User: The target is a 4'-phosphopantetheinyl transferase superfamily protein from an unclassified Mycoplasma.

Target sequence: MFKIGVDATNINRFINKKTSFINRVLSTQELAEYNQITDQNLKAKFLARAWAIKESIYKIDNSYIDFRNIDLVKKNNIWEFKNFCISITYVDNLVISVAISKEKNEKI

Starting nanobody, numbered sequentially along the chain: QVQLVESGGRLVQTGGSLRLSCAASGDTDNIIVMGWFRQAPGKEREFVAAIRSPFGRPYYADSVAGRFTISRDNAKNTVALQMNSLKPEDTAIYYCAALAIVGDRKSKYYWGQGTQVTVSS

This is the structural model for those sequences.
């Protein structure tokens, strides 16, 4: 059995965010990557992508309410986290994320 | 530390409307989510609505979706719960809650004292 979570957000919402906000969204590893970005538009895109993915994951599994506990890793151009399969797309200023997972607690 | 103060609970008639408010103070930059839970006599505390700080889509329990609206005023660090089309089943103590960061990979719920909502027939 699979569960699906979908989220979309506007990249412009993530321009010039406070450090306290960024620290509430990103994991330690993601912060390291984020802090190497100098272009403000790319910073906003990084945050918006992370937000959309983490919201889509949260819609599947509410135990991920603290987004800092989601460590997103890009392997072979695909974003991954634990048992979640993630696909993203961009339309103008929107980022859209779909997460699909097999339920952890499924027992026969 | 986060402190939460609710207001607005009272007696209303079935079909009526009521607006609850909750103000947060203290370490408000550490708040991840604010929202409302409720507890009816003899029942477990249940989720009502939540909204992520400083923005995010609101989330609602199925039992209140379409009737209740949660909103956030970031300048005042407040959340409000607009309750419309009230039913006797909505009678409960309504608790404001905030989930806040307290350490590395640690977060904690903070609770208000509750405000009584009573919906009469």
């Amino acid at each position: 059995m699979f569960k699906i979570g979908v989220d979309a957000t506007n990249i412009n919402r993530f321009i010039n965010k406070k450090t306290s906000f960024i620290n509430r969204v990103l994991s330690t590893q993601e912060l390291a990557e984020y802090n190497q970005i100098t272009d403000q538009n790319l910073k906003a895109k990084f945050l918006a992508r992370a937000w959309a993915i983490k919201e889509s994951i949260y819609k599947i599994d509410n135990s991920y309410i603290d987004f800092r506990n989601i460590d997103l890793v890009k392997k072979n151009n695909i974003w991954e986290f634990k048992n979640f399969c993630i696909s993203i797309t961009y339309v103008d200023n929107l980022v859209i994320s779909v997460a699909i997972s097999k339920e952890k607690n499924e027992k026969i | 530390q986060v402190q939460l103060v609710e207001s607005g609970g009272r007696l209303v008639q079935t079909g009526g409307s009521l607006r609850l408010s909750c103000a947060a103070s203290g370490d408000t930059d550490n708040i991840i989510v604010m929202g409302w839970f409720r507890q009816a006599p003899g029942k477990e505390r249940e989720f009502v609505a939540a909204i992520r700080s400083p923005f995010g889509r609101p989330y609602y329990a199925d039992s209140v979706a379409g009737r209740f609206t949660i909103s956030r005023d970031n300048a005042k660090n407040t959340v409000a719960l607009q309750m419309n089309s009230l039913k006797p089943e909505d009678t409960a103590i309504y608790y404001c809650a905030a989930l806040a960061i307290v350490g590395d990979r640690k977060s904690k719920y903070y609770w208000g004292q509750g405000t009584q909502v009573t919906v009469s027939s």

Advisor: All structures and outcomes here are computed predictions, with no laboratory measurement behind them.

User: Say we mutate the binder's aspartate 29 to glutamate, phenylalanine 55 to tyrosine and arginine 57 to valine. Gain, loss or no real change in predicted binding?

Advisor: A large predicted loss. In the parent sequence, Asp29 in CDR1 touches target Ser20 and Arg24. In CDR2, Phe55 nestles among target Arg13, Phe14, Lys17, Phe21 and Trp51, while Arg57 lies near target Lys59. The mutant has no reliable pose. Tyrosine's hydroxyl may suit that aromatic patch poorly, but the mutations cannot be separated.

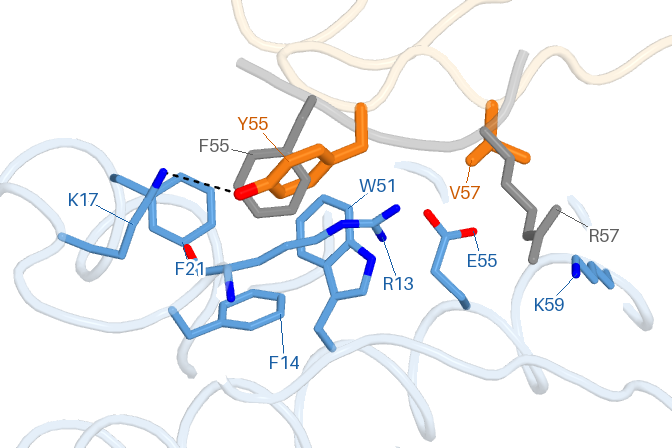
Phenylalanine 55 to tyrosine and arginine 57 to valine near target Phe21, Trp51 and Lys59, with old side chains gray, new ones orange and target residues blue. Only one of the repeated predictions is pictured each time, with dashes for its possible hydrogen bonds; the text goes by what most predictions agree on, which may be fewer bonds.

User: With arginine 52 to glutamate, isoleucine 101 to threonine and arginine 105 to tyrosine, would the binder lose grip?

Advisor: Yes, its predicted grip loosens greatly. Binder Arg52 and Arg105 form salt bridges with target Glu55 and Asp71 respectively, and Ile101 in CDR3 rests against target Arg24 and Arg68. No convincing complex forms with the replacements. Putting an acid opposite target Glu55 is one plausible cause.

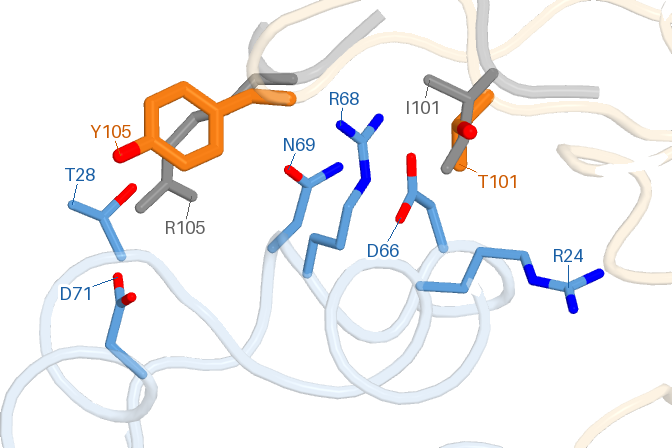
Arginine 105 to tyrosine and isoleucine 101 to threonine, overlaid on the parent pose near target Arg24, Arg68 and Asp71.

User: After isoleucine 32 to arginine, arginine 57 to aspartate and tyrosine 59 to tryptophan, does it attach better?

Advisor: No, it is predicted to attach far less well, and its placement becomes uncertain. Binder Ile32 touches target Asp66, while binder Tyr59 hydrogen-bonds to target Glu55 and leans on Tyr58. Tryptophan removes that hydroxyl, and Asp57 could repel target Glu55, though neither is tested alone.

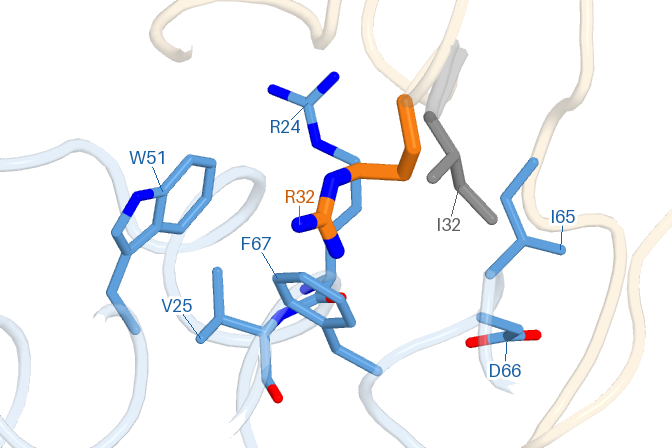
Isoleucine 32 to arginine, overlaid on the parent pose near target Arg24, Ile65 and Asp66.

User: Is the mutant with methionine 34 to isoleucine, proline 54 to alanine and arginine 105 to glycine a stronger binder?

Advisor: Yes, it is predicted to be stronger, and becomes the parent sequence. Binder Pro54 touches target Phe21, whereas alanine reaches Trp51 too, perhaps letting CDR2 settle closer. Gly105 gives up the salt bridge to target Asp71, and position 34 makes no steady contact either way. Binder Arg57 now pairs with target Glu55 and Ser107 hydrogen-bonds to target Asp66, although CDR1 loses contacts with target Ser20 and Arg24. The credit belongs to the three together.

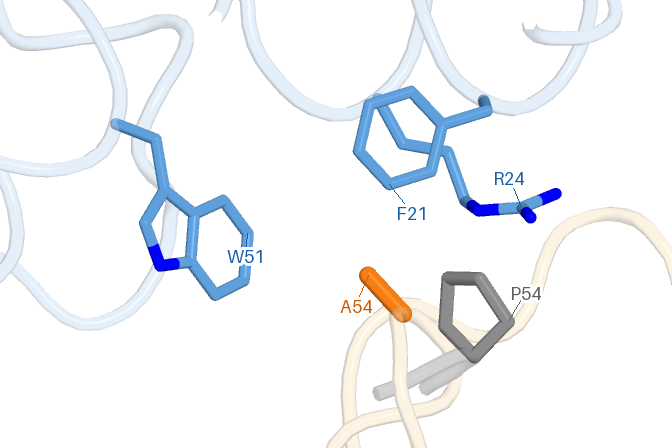
Proline 54 to alanine beside target Phe21, Arg24 and Trp51.

User: What about phenylalanine 55 to isoleucine, isoleucine 101 to glutamine and lysine 106 to serine: gain, loss or no real change?

Advisor: A large predicted loss, with no dependable pose. Binder Phe55 covers the aromatic patch, Ile101 meets target Arg24 and Arg68, and Lys106 has a backbone hydrogen bond with that same Arg68. Disturbing both sites at once may be too much.

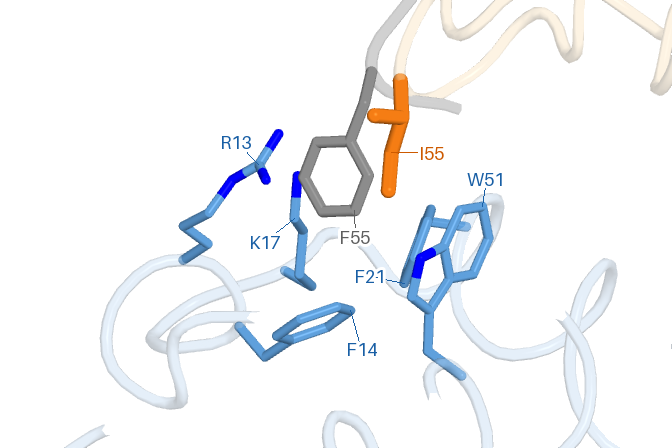
Phenylalanine 55 to isoleucine among target Phe14, Phe21 and Trp51.

User: Would tyrosine 59 to arginine with isoleucine 101 to serine loosen its grip?

Advisor: Yes, sharply, in the prediction. Binder Tyr59 both bonds to target Glu55 and lies against Tyr58 and Ile65, a double role arginine may not fill. Serine also offers less surface to the target's arginines than Ile101. The mutant cannot be placed with confidence.

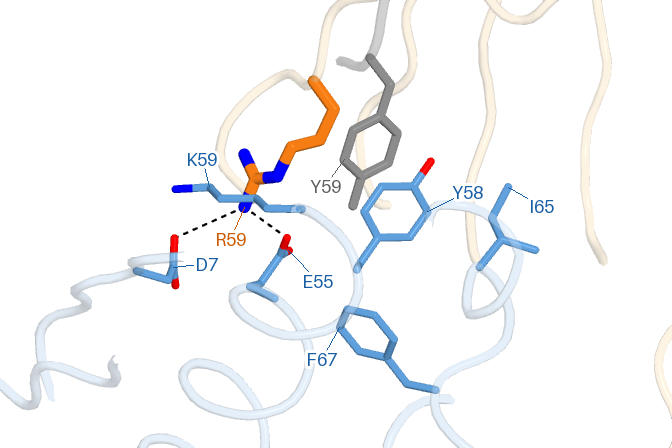
Tyrosine 59 to arginine near target Glu55, Tyr58 and Ile65.

User: Does it attach better after valine 33 to threonine and isoleucine 101 to alanine?

Advisor: No, predicted attachment is much poorer, with no clear pose. Binder Val33 sits against target Ile65, where threonine would swap a methyl for a hydroxyl. Ala101 probably falls short of the target arginines that isoleucine reaches. Either change could be responsible.

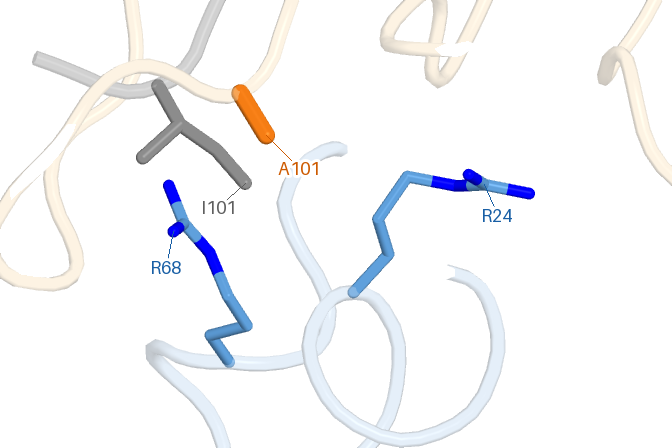
Isoleucine 101 to alanine near target Arg24 and Arg68.

User: Is the mutant with isoleucine 32 to leucine and phenylalanine 55 to leucine stronger than the parent sequence?

Advisor: Yes, it is predicted to be stronger, and both mutations carry forward. Binder Leu32 keeps the contact with target Asp66 and adds Arg24. Leu55 drops target Arg13 and Lys17 but retains Phe14, Phe21 and Trp51, the hydrophobic heart of the patch. Binder Arg57 also comes to rest on target Trp51, and Tyr59 on target Glu55. The pair may let the loops seat more snugly.

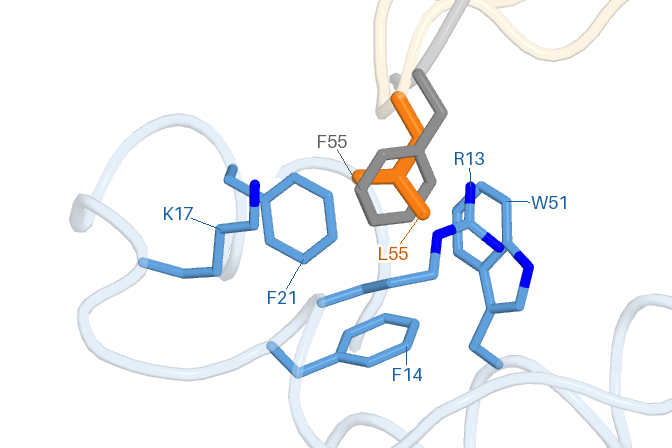
Phenylalanine 55 to leucine among target Arg13, Phe14, Lys17, Phe21 and Trp51.

User: Say we make alanine 54 to proline and leucine 55 to phenylalanine. Gain, loss or no real change?

Advisor: A predicted loss. Binder Phe55 regains target Arg13 and Lys17, and several other starting contacts return. However, Pro54 misses target Trp51, and binder Arg57 loses both that ring and its salt bridge to target Glu55. This suggests that how CDR2 sits matters more than how widely position 55 reaches.

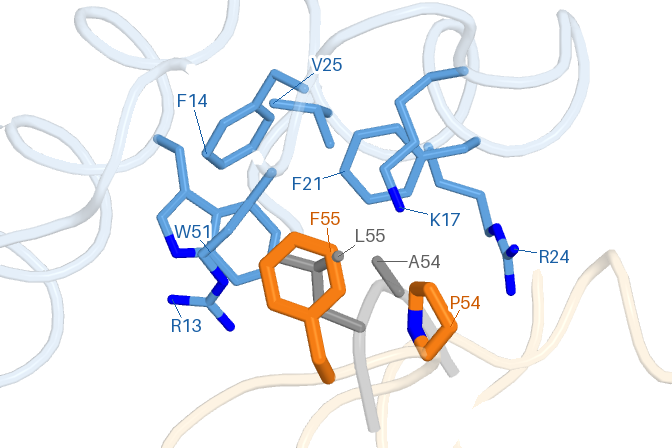
Leucine 55 to phenylalanine and alanine 54 to proline near target Phe14, Phe21 and Trp51.

User: Would alanine 54 to aspartate alone cost it grip?

Advisor: Yes, its modelled grip loosens. Alanine touches target Phe21 and Trp51, while aspartate holds no steady contact, probably because burying a charge against those rings is costly. Binder Arg57 also leaves target Trp51, and new bonds to target Arg13 and Asp7 do not compensate.

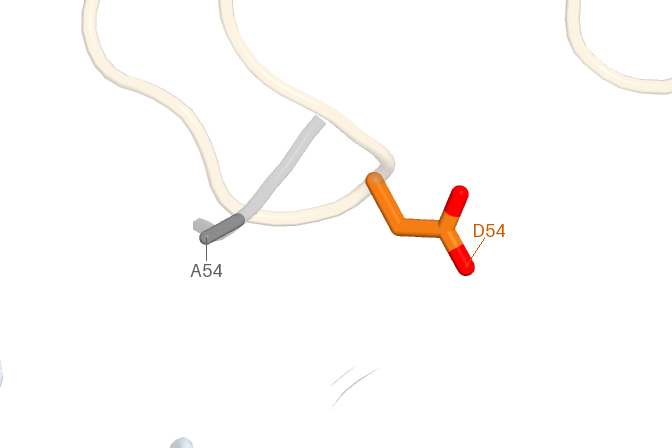
Alanine 54 to aspartate, with the earlier binder overlaid on the new pose.

User: After lysine 106 to proline, does it attach better?

Advisor: No, it is predicted to attach far less well, without a trustworthy pose. Binder Lys106 makes a backbone hydrogen bond with target Arg68. Proline lacks a backbone NH and restricts the chain, so it may break that bond or distort CDR3.

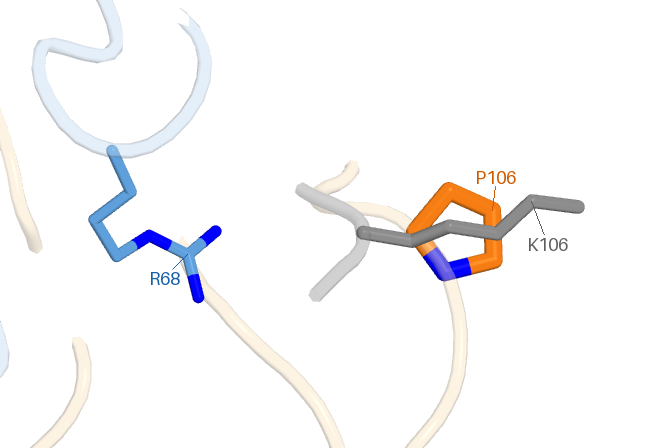
Lysine 106 to proline, overlaid on the parent pose beside target Arg68.

User: Is the mutant with arginine 57 to histidine, leucine 99 to glycine and isoleucine 101 to arginine stronger?

Advisor: No, it is predicted to be equivalent, so the parent sequence stays. Binder His57 trades target Trp51 and Glu55 for a hydrogen bond to Arg13. Gly99 only grazes target Ile65, where leucine contacts both Ile65 and Asp66. Arg101 still lies against target Arg68 despite their like charges. The pose shifts, and new contacts, including binder Val33 with target Tyr58 and binder Phe37 with target Asn62, may offset the losses.

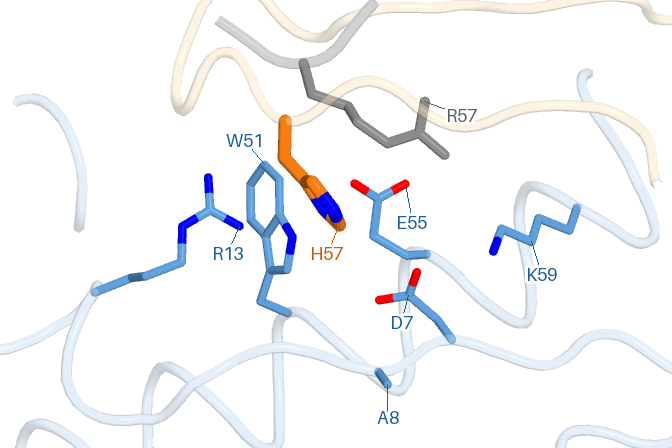
Arginine 57 to histidine near target Arg13, Trp51 and Glu55.

User: And serine 53 to valine: gain, loss or no real change?

Advisor: A large predicted gain, making this the parent sequence. Both side chains touch target Arg24 from CDR2, but valine offers more nonpolar surface to the arginine's hydrocarbon stem. Binder Ile31 also recovers its backbone hydrogen bond with that arginine, so valine may help hold it where CDR1 can engage it.

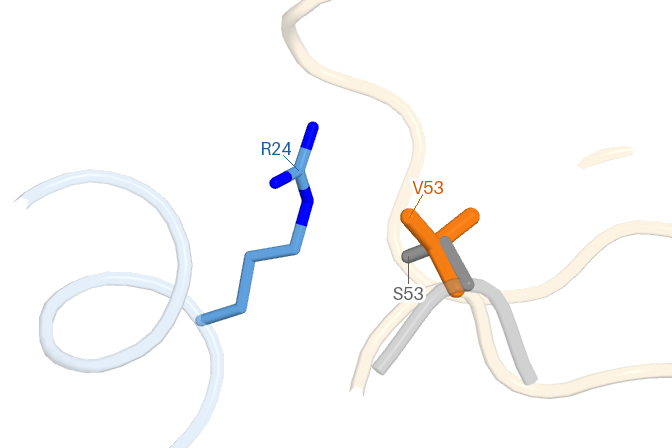
Serine 53 to valine beside target Arg24.

User: Would leucine 55 to glutamine weaken its hold?

Advisor: Yes, its predicted hold weakens greatly. Glutamine touches the same target residues as leucine, Phe14, Phe21 and Trp51, so the contacts alone do not explain it. Most likely its amide gives up water without finding good hydrogen-bond partners among those rings.

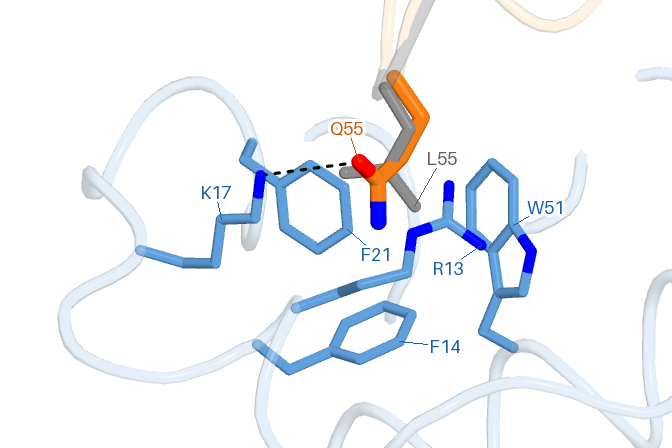
Leucine 55 to glutamine among target Phe14, Phe21 and Trp51.

User: Does it attach better with leucine 32 to isoleucine and alanine 54 to proline?

Advisor: No, predicted attachment is far worse, and no reliable pose emerges. Binder Leu32 spans target Arg24 and Asp66, and Ala54 meets target Phe21 and Trp51. Both replacements are starting residues that previously reached less of the target. They may also fit poorly beside Val53, though that is conjecture.

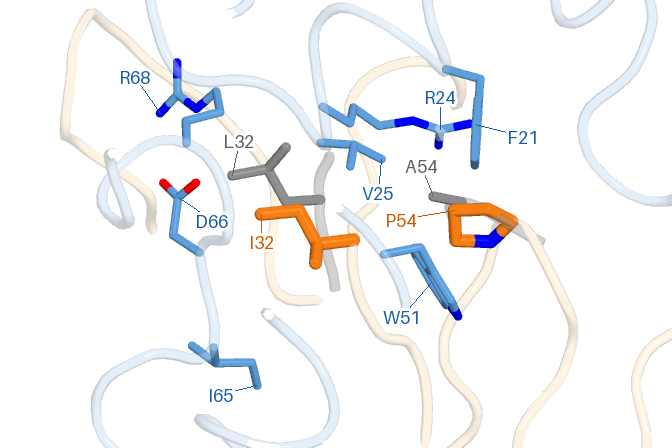
Alanine 54 to proline and leucine 32 to isoleucine near target Phe21, Arg24, Trp51 and Asp66.

User: Is the mutant with leucine 55 to isoleucine and tyrosine 109 to asparagine stronger?

Advisor: No, it is predicted to be much weaker. Binder Ile55 keeps target Phe14 and Trp51 but exchanges Phe21 for Arg13. Binder Val53 comes off target Arg24, and Arg57 off target Trp51. Isoleucine's branching next to the backbone may displace CDR2, although Asn109 also loses tyrosine's faint contact with target Ile65 and could contribute.

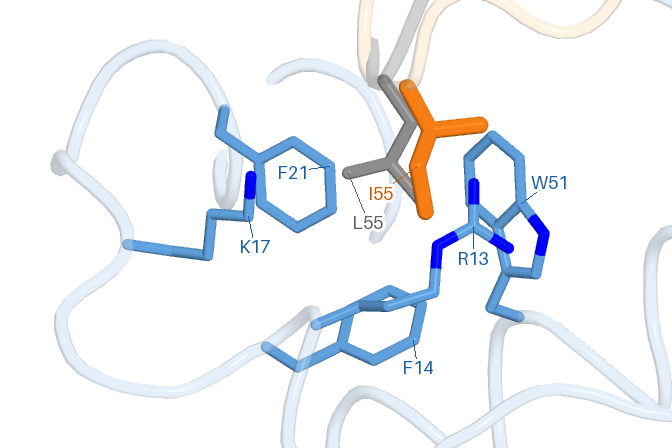
Leucine 55 to isoleucine near target Arg13, Phe14, Phe21 and Trp51.

User: Say we combine leucine 55 to phenylalanine, glycine 103 to threonine and tyrosine 109 to tryptophan. Gain, loss or no real change?

Advisor: No real change is predicted, and the parent sequence stays. Binder Phe55 covers the three target rings plus Arg13 and Lys17, and Leu32 picks up target Arg68. Position 103 has no steady contact either way, and Trp109 only brushes target Ile65, as tyrosine does. Phenylalanine seems acceptable here, hinting that proline contributes to the earlier loss with that pair.

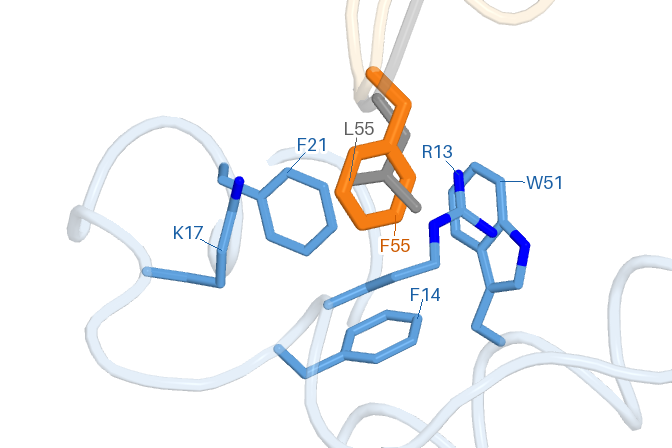
Leucine 55 to phenylalanine among target Arg13, Phe14, Lys17, Phe21 and Trp51.

User: With serine 107 to aspartate, would it lose grip?

Advisor: Yes, the predicted grip loosens severely and the pose becomes uncertain. Binder Ser107 in CDR3 hydrogen-bonds to target Asp66. Aspartate removes the hydroxyl donor and would put two negative charges together, which probably explains the result.

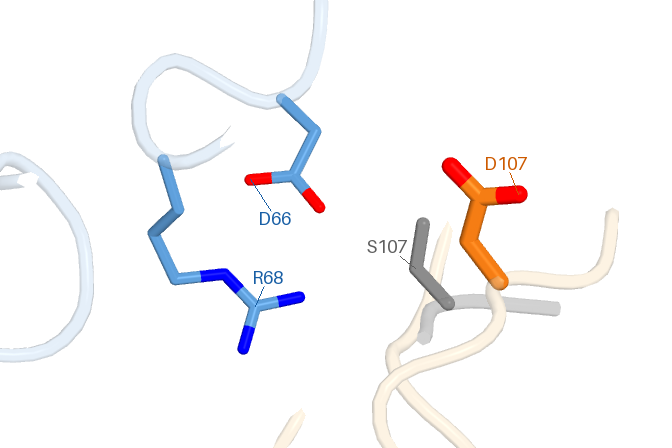
Serine 107 to aspartate, overlaid on the parent pose near target Asp66 and Arg68.

User: Which design is best overall, and what does this target want from a binder?

Advisor: The best carries isoleucine 32 to leucine, methionine 34 to isoleucine, serine 53 to valine, proline 54 to alanine, phenylalanine 55 to leucine and arginine 105 to glycine. It has a confidently modelled interface and is predicted to bind far better than the start.

Its sequence is: QVQLVESGGRLVQTGGSLRLSCAASGDTDNILVIGWFRQAPGKEREFVAAIRVALGRPYYADSVAGRFTISRDNAKNTVALQMNSLKPEDTAIYYCAALAIVGDGKSKYYWGQGTQVTVSS

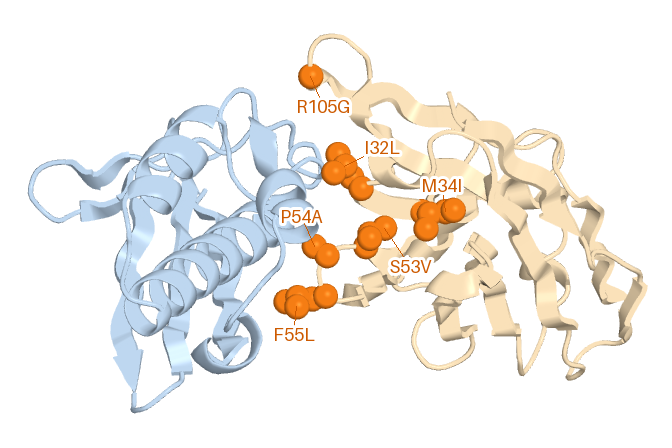
The final complex, with the target pale blue, the binder pale orange and side chains that differ from the start as orange spheres.

The predictions favor a nonpolar CDR2 tip: valine at 53 against target Arg24, a small alanine at 54, and leucine or phenylalanine at 55 among target Phe14, Phe21 and Trp51. Around it, binder Arg52, Arg57 and Tyr59 engage the target surface formed by Trp51, Glu55, Tyr58 and Ile65, though Arg57 is replaceable in a shifted pose.

They also favor hydrophobic binder residues at 32, 33 and 99 along target Ile65 and Asp66, and a serine at 107 to bond with that aspartate. Position 101 seems to want substantial hydrocarbon surface against target Arg68, although it is only ever changed alongside other positions.

The clearest things to avoid in the binder are aspartate at 54 or 107, glutamine at 55 and proline at 106. With less certainty, since the evidence comes from combined mutations, the predictions also disfavor glutamate at 52, proline at 54, isoleucine at 55 and replacing Tyr59.